Scientist: The target is the GTP-binding protein LepA from Bacteroidota: MTTYIAQFTAKHQILQVEQNSIFIWRQESGAIDTSLLEDKIKRESALHFYELVAGEDYDINQEDILVTIEKTQAFSG

The starting antibody Fv, with VH and VL each numbered sequentially, is: VH: QVQLVQSGAEVKKPGASVKVSCKASGYTFTKFDIHWVRQAPGQGLEWMGYIKPENGRTKYNEKFKGKATMTSDTSASTAYMELSSLRSDDTAVYYCARGVRAGSLSLGYWGQGTTVTVSS VL: DIVMTQSPSTLSASVGDRVTITCKASQSIFDDLAWYQQKPGKAPKLLISDATTLQSGVPSRFSGSGSGTEFTLTISSLQPDDFATYFCQQAVTPPLTFGQGTKLEIK

Co-folded model of the target and the binder:
Amino acid sequence: MTTYIAQFTAKHQILQVEQNSIFIWRQESGAIDTSLLEDKIKRESALHFYELVAGEDYDINQEDILVTIEKTQAFSG
Amino acid sequence: QVQLVQSGAEVKKPGASVKVSCKASGYTFTKFDIHWVRQAPGQGLEWMGYIKPENGRTKYNEKFKGKATMTSDTSASTAYMELSSLRSDDTAVYYCARGVRAGSLSLGYWGQGTTVTVSS
Amino acid sequence: DIVMTQSPSTLSASVGDRVTITCKASQSIFDDLAWYQQKPGKAPKLLISDATTLQSGVPSRFSGSGSGTEFTLTISSLQPDDFATYFCQQAVTPPLTFGQGTKLEIK
Repeated sequence: MTTYIAQFTAKHQILQVEQNSIFIWRQESGAIDTSLLEDKIKRESALHFYELVAGEDYDINQEDILVTIEKTQAFSG
Repeated sequence: QVQLVQSGAEVKKPGASVKVSCKASGYTFTKFDIHWVRQAPGQGLEWMGYIKPENGRTKYNEKFKGKATMTSDTSASTAYMELSSLRSDDTAVYYCARGVRAGSLSLGYWGQGTTVTVSS
Repeated sequence: DIVMTQSPSTLSASVGDRVTITCKASQSIFDDLAWYQQKPGKAPKLLISDATTLQSGVPSRFSGSGSGTEFTLTISSLQPDDFATYFCQQAVTPPLTFGQGTKLEIK
């Protein structure tokens, strides 16, 4: 098991809010599916933006979120 | 208390259509997607797709594109799934389900299931 | 599509046994794994989300572990109410996919 850290920017294209953060996970050492990682980050960011826009009580549409993975680092345990 | 109550069992001939309903209560209907999952007799679970009631957008499993049509009626807090051109291998129990929390793809709430039987 | 493979397909056990069911994903799904229990004629019931998070009202004898591609569901001391079919499901991306199921039977 290897710990990975992805630095990312997520921007909601309509609300024009932005998140700059890291996503940390564990998996077997090997290839990272970038498309799947982006989808996971989009879903996490949707929940964050939902919280941020207080007073709007519905799912944020993930299709309106643009994720850019700036860098990924592996840390062996 | 979150509840999903589905329409009753259906018996259909091959070539017919069926429309299953899923009435939601105990939460704000537009905040959560409604998923549809099928289970053929003695078989496992197959995800068919979801609908977003807030805007009517759908995501289908490719296997069921052209077979299933998902809609919703926000004023009735009800989701629908229509199956067209029924065949005997469409015989199954069809469930509606909702995520455990907003944005989750873990299905925390399930309807009781609707049995659709397709026989000549 | 992400393939979910459970083992074993059928498990015979006695009341009081510790049982373990495993689930493998065809690629890393992070911790986005759900476990369901299903009894004949009933809808599936969510037991565990996010690999380890026990759902409200689920007995503490149920636990989940794993990350990446390998996950386990453990029942620490089997009770009569636990004889059912168990499914894992990846909750990371559509199409949502389930394992083929594990039927837990009385020995």

Colleague: Every structure and effect on binding here is a computed prediction, presumably a reasonable guess but never a measurement.

Scientist: What happens with VH R57Y in CDR-H2 together with VL D32Q in CDR-L1?

Colleague: Computed binding goes down sharply. In the parent sequence, VH Arg57 forms a salt bridge with the target's Glu63, while VL Asp32 pairs with the target's Lys40 and Arg43. Both edits remove a complementary charge, but the mutant cannot be placed reliably on the target, and this pair alone doesn't tell us which edit matters.

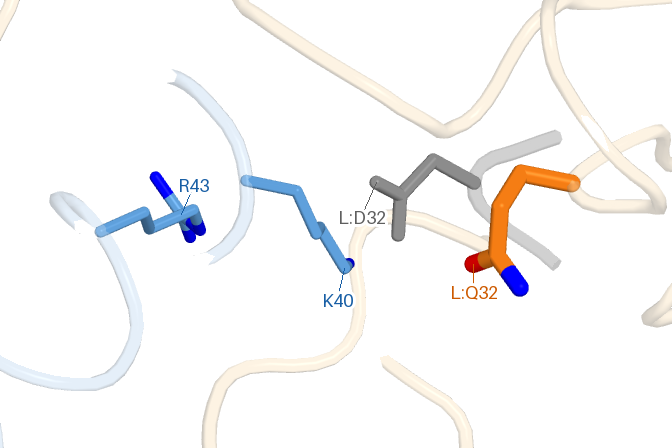
VL D32Q is shown with target Lys40 and Arg43, with the old side chain in gray, the new one in orange and target residues in blue. The close-ups each come from a single predicted structure, whose polar contacts are dashed; the description keeps to bonds found in a majority of the models.

Scientist: And VH R57Y by itself?

Colleague: It ranks about level with the parent sequence, so we keep Arg57. The tyrosine finds no lasting partner, the salt bridge to target Glu63 disappears, and the backbone of VL Ala91 loses its hydrogen bond to target Arg43. Those interactions appear dispensable, which points to VL D32Q as the likely cause of the previous drop.

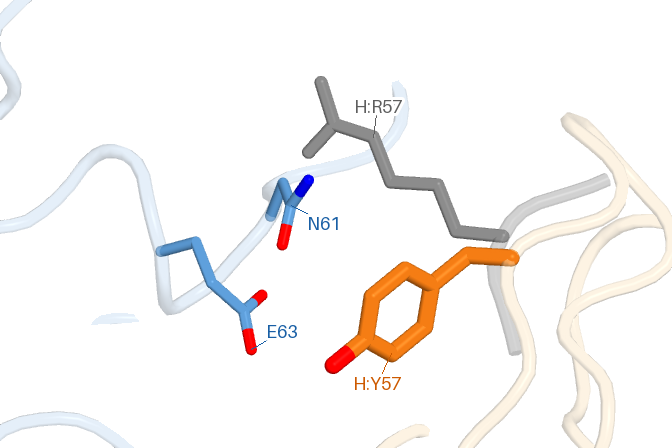
VH R57Y is shown with target Asn61 and Glu63.

Scientist: What about VL D32L alone?

Colleague: That mutant is predicted to bind far worse. Leucine is roughly the size of aspartate but cannot form salt bridges with target Lys40 and Arg43. No dependable bound structure emerges, so I can only infer that this basic patch needs a negative charge facing it.

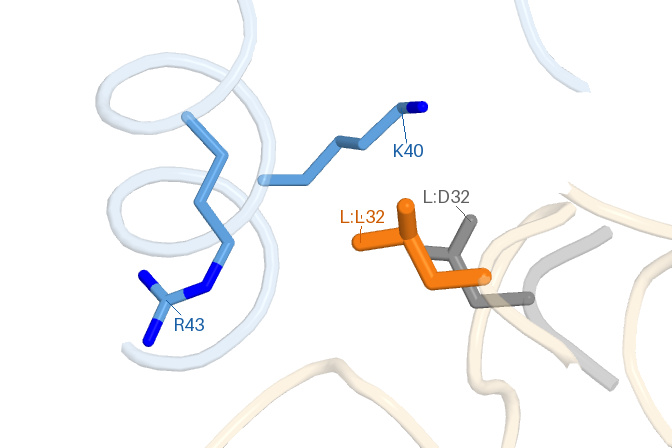
VL D32L is shown with target Lys40 and Arg43.

Scientist: How does VH A102L, in CDR-H3, fare?

Colleague: Computed binding goes up, and this mutant becomes the parent sequence. The alanine only grazes target Leu47, whereas leucine rests against target Tyr50. The longer side chain probably helps by reaching a part of the helix surface that a methyl group leaves uncovered.

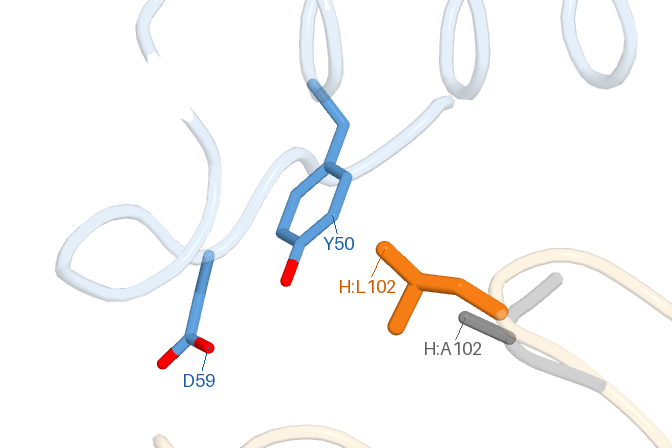
VH A102L is shown with target Tyr50 and Asp59.

Scientist: Suppose we combine VH K52E and VH E54D in CDR-H2?

Colleague: The ranking hardly moves, and neither edit is kept. VH Lys52 only brushes target Asn61, and glutamate there sits near the like charge of target Glu63. VH Glu54 already lies against the target's acidic Asp59; aspartate gives up that packing but stays close. These contacts look unfavorable and don't explain why the pair is tolerated.

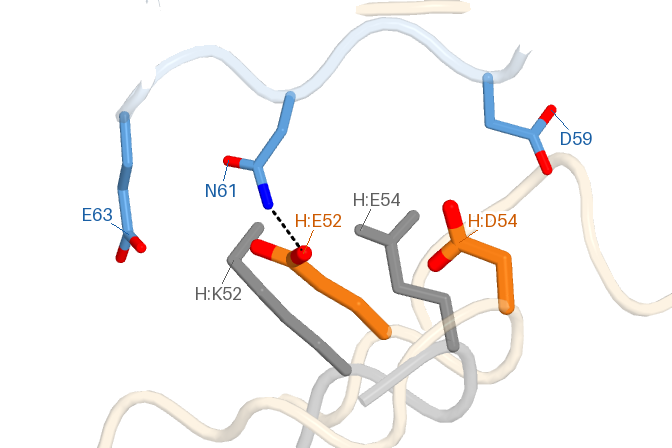
VH K52E and VH E54D are shown with target Asp59, Asn61 and Glu63.

Scientist: What does VL T93E do in CDR-L3?

Colleague: It ranks far lower than the parent sequence. Both threonine and glutamate touch target Leu36, but glutamate also brings a negative charge close to target Asp39, and the framework residue VL Ile2 loses its contact with that same leucine. Repulsion and disturbed packing plausibly share the blame.

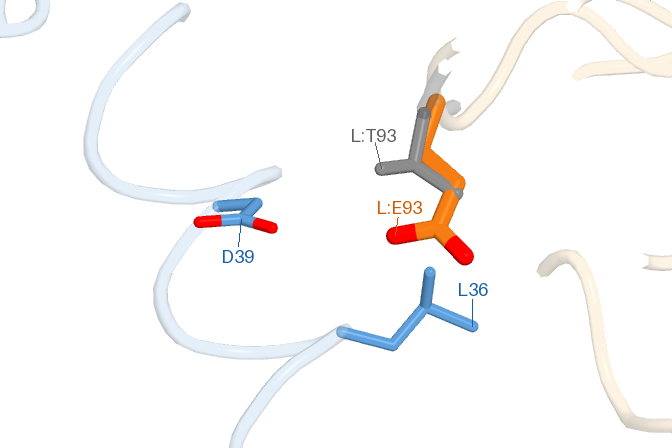
VL T93E is shown with target Leu36 and Asp39.

Scientist: What about VL S28Y with VL D32E, both in CDR-L1?

Colleague: Computed binding goes down steeply. In the parent sequence, VL Ser28 hydrogen-bonds to the target's Gln27, and VL Asp32 engages the target's Lys40 and Arg43. The mutant's placement is too uncertain to give new contacts. Tyrosine may crowd the serine's site, or glutamate may be too long despite keeping the charge; the pair cannot separate those possibilities.

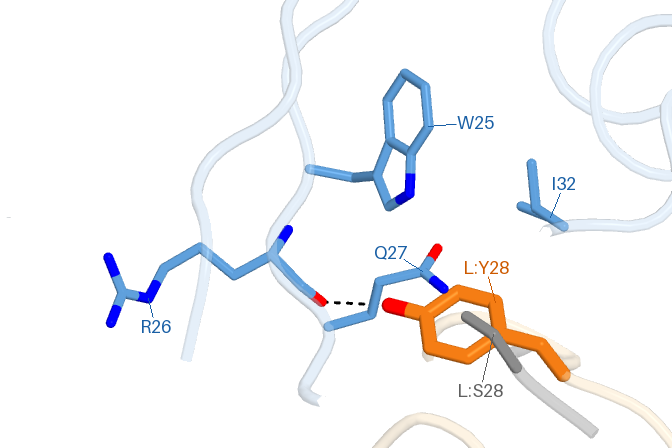
VL S28Y is shown with target Trp25, Arg26, Gln27 and Ile32.

Scientist: And VH K52S?

Colleague: Predicted binding is essentially unchanged, and the lysine stays. Its glancing touch on target Asn61 gives way to a serine with no consistent contact. Since glutamate is also tolerated here in the earlier pair, this position seems to contribute little.

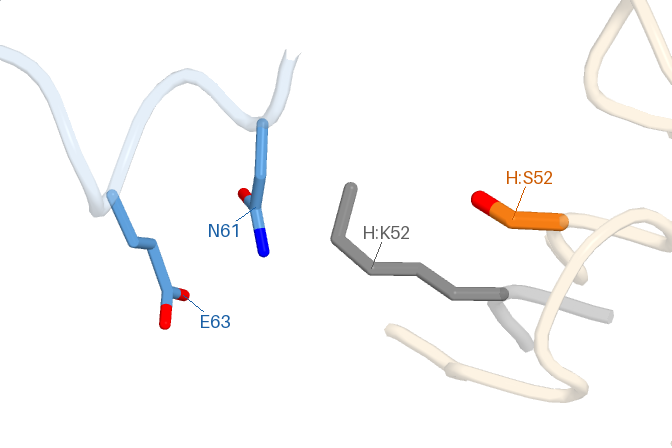
VH K52S is shown with target Asn61 and Glu63.

Scientist: Back in CDR-H3, what comes of VH L102H?

Colleague: It ranks about the same, so the parent sequence retains leucine. Histidine also leans on target Tyr50, suggesting that reaching the ring matters more than being strictly nonpolar. Elsewhere, VH Lys31 meets target Asp59, VL Gln27 meets target Leu36, and VL Thr93 hydrogen-bonds to target Asp39, yet these additions bring no clear benefit.

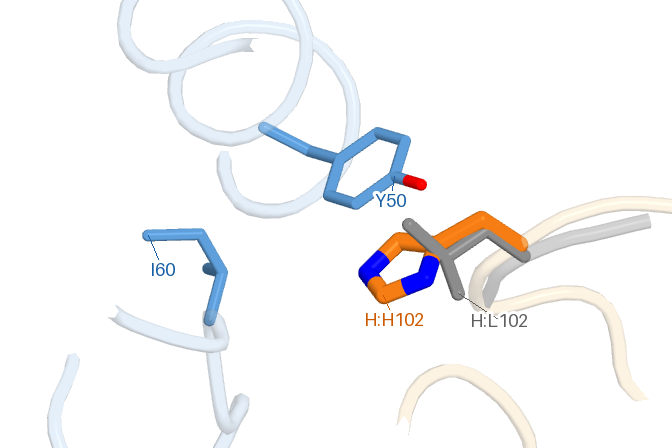
VH L102H is shown with target Tyr50 and Ile60.

Scientist: How about VL F30D in CDR-L1?

Colleague: This mutant is predicted to bind much worse. VL Phe30 nestles among the target's strand residues Phe23 and Trp25 and helix residues Leu36, Leu37 and Lys40. Aspartate still touches Trp25, forms salt bridges with target Arg26 and Lys40, and hydrogen-bonds to the Arg26 backbone. VL Ser28 switches its hydrogen bond from target Gln27 to that backbone, while VL Ser67 loses its own bond there and VL Thr93 gains one to target Asp39. The new polar interactions apparently cannot make up for taking a large ring out of a mostly hydrophobic pocket.

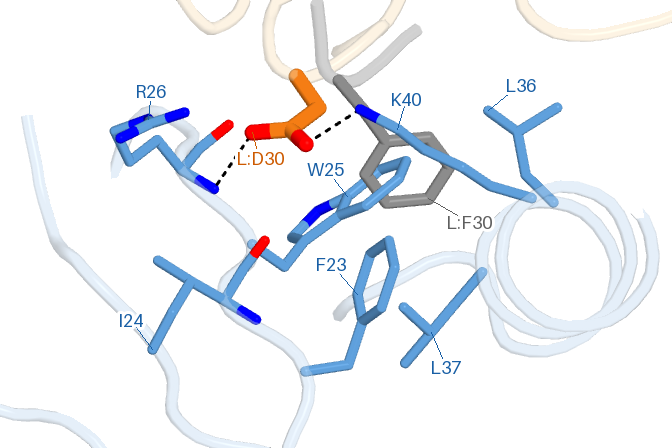
VL F30D is shown with target Phe23, Trp25, Arg26, Leu36, Leu37 and Lys40.

Scientist: And VL F30A at the same position?

Colleague: It also ranks far lower. Alanine is too short to span the target's strand and helix as phenylalanine does, and no trustworthy complex is predicted. Because this edit adds no charge, losing the ring's packing seems enough to do the damage.

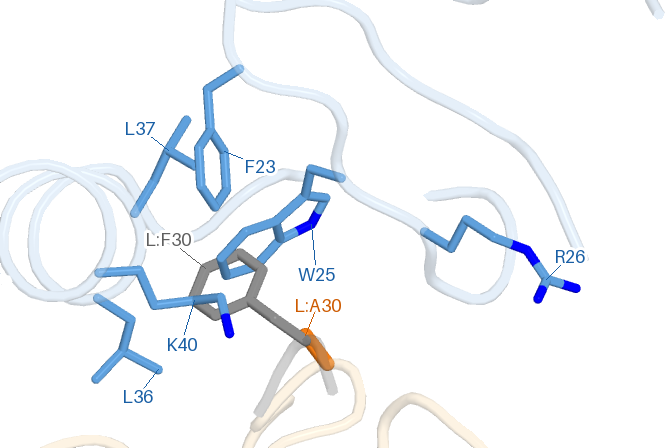
VL F30A is shown with target Phe23, Trp25, Arg26, Leu36, Leu37 and Lys40.

Scientist: What is the effect of VH V100L in CDR-H3?

Colleague: Computed binding holds steady, and we keep valine. Neither side chain stays in touch with the target, so the extra bulk presumably has nothing to engage, even within a binding loop.

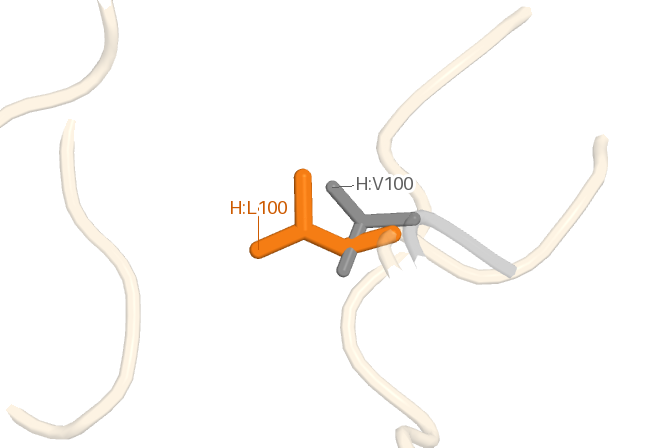
VH V100L is shown with no target residue near enough to be drawn.

Scientist: What if VH E54K is paired with VL F30L?

Colleague: The mutant ranks far below the parent sequence. Lysine replaces the acid beside target Asp59, which ought to ease repulsion, while leucine replaces the ring lying against target Phe23 and Trp25. There is no reliable structure to inspect. The other edits at VL Phe30 make leucine the likelier culprit, though this pair doesn't isolate it.

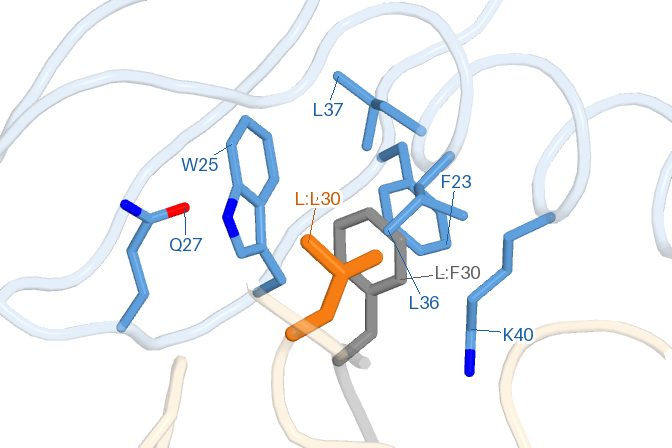
VL F30L is shown with target Phe23, Trp25, Gln27, Leu36, Leu37 and Lys40.

Scientist: And VH E54K paired with VH L102Y?

Colleague: That combination is predicted to bind better, and both edits enter the parent sequence. VH Lys54 lies against target Asp59 without glutamate's like charge. VH Tyr102 keeps the contact with target Tyr50, extends to target Leu47, and hydrogen-bonds to the target's Asp59 and Ile60 backbone. VH Lys31 also gains a salt bridge with target Asp57. Either edit or both could be responsible. Lysine is evidently acceptable here, which adds to the suspicion on VL F30L in the previous mutant.

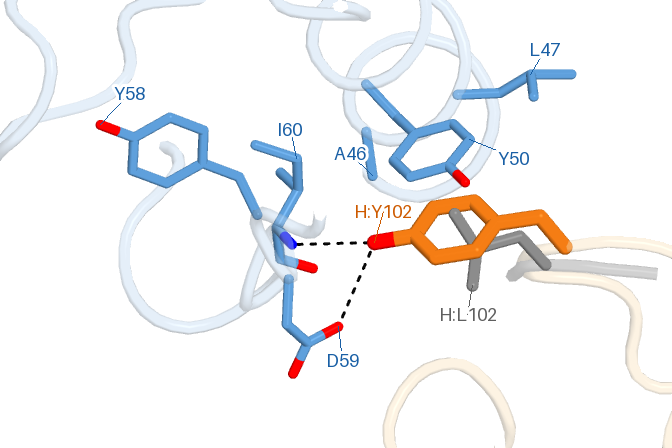
VH L102Y is shown with target Ala46, Leu47, Tyr50, Tyr58, Asp59 and Ile60.

Scientist: What does VH G103F do in CDR-H3?

Colleague: Computed binding goes up, and the edit is carried forward. Glycine scarcely reaches target Arg43, whereas phenylalanine settles among the target's Arg43, Ala46, Leu47, Tyr50, Ile60 and Gln62. Meanwhile, VH Tyr102 loses its hydrogen bonds to target Asp59 and Ile60, and VH Lys31 loses its salt bridge with target Asp57. Filling this largely nonpolar space seems to outweigh those losses.

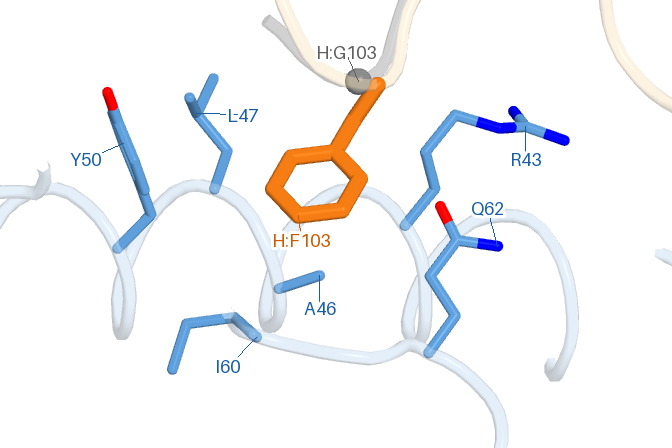
VH G103F is shown with target Arg43, Ala46, Leu47, Tyr50, Ile60 and Gln62.

Scientist: Which sequence ranks highest overall?

Colleague: The one with VH E54K, A102Y and G103F relative to the start. It ranks far higher than the starting Fv, and its interface is predicted with confidence: VH: QVQLVQSGAEVKKPGASVKVSCKASGYTFTKFDIHWVRQAPGQGLEWMGYIKPKNGRTKYNEKFKGKATMTSDTSASTAYMELSSLRSDDTAVYYCARGVRYFSLSLGYWGQGTTVTVSS VL: DIVMTQSPSTLSASVGDRVTITCKASQSIFDDLAWYQQKPGKAPKLLISDATTLQSGVPSRFSGSGSGTEFTLTISSLQPDDFATYFCQQAVTPPLTFGQGTKLEIK

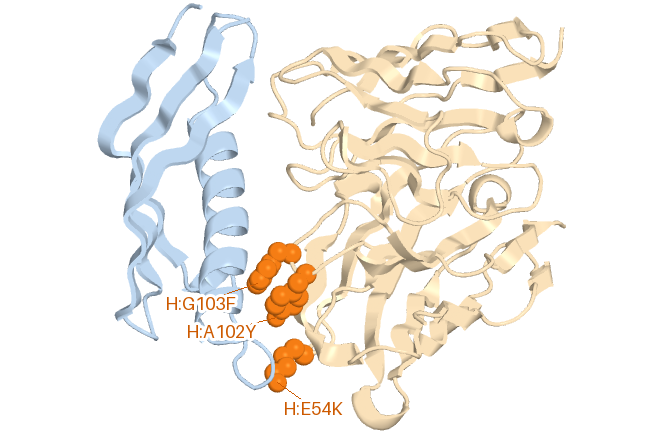
The whole final complex is shown with the target in pale blue, the binder in pale orange and the side chains that differ from the start as orange spheres.

Scientist: So what does this target want from a binder?

Colleague: The predictions favor aromatic rings on the target's hydrophobic patches and acids facing its basic one. VL Phe30 fills the pocket around target Phe23, Trp25, Leu36 and Leu37, while VH Phe103 covers the area around target Ala46, Leu47, Tyr50 and Ile60. VL Asp32 pairs with target Lys40 and Arg43, and VL Asp31 joins it at the lysine.

They also favor a side chain at VH position 102 that is long enough to reach target Tyr50, as leucine, histidine and tyrosine all are. In the final complex, VH Lys31 and Lys54 form salt bridges with target Asp59, so positive charge appears to suit that edge, although its separate contribution is untested. VH positions 52, 57 and 100 seem indifferent to the edits tried.

The things to avoid are removing the ring at VL position 30, replacing VL Asp32, and putting an acid at VL position 93 beside target Asp39, where a small neutral threonine is preferred. Even the conservative VL F30L and D32E deserve caution, since each appears only in a pair that is predicted to bind far worse.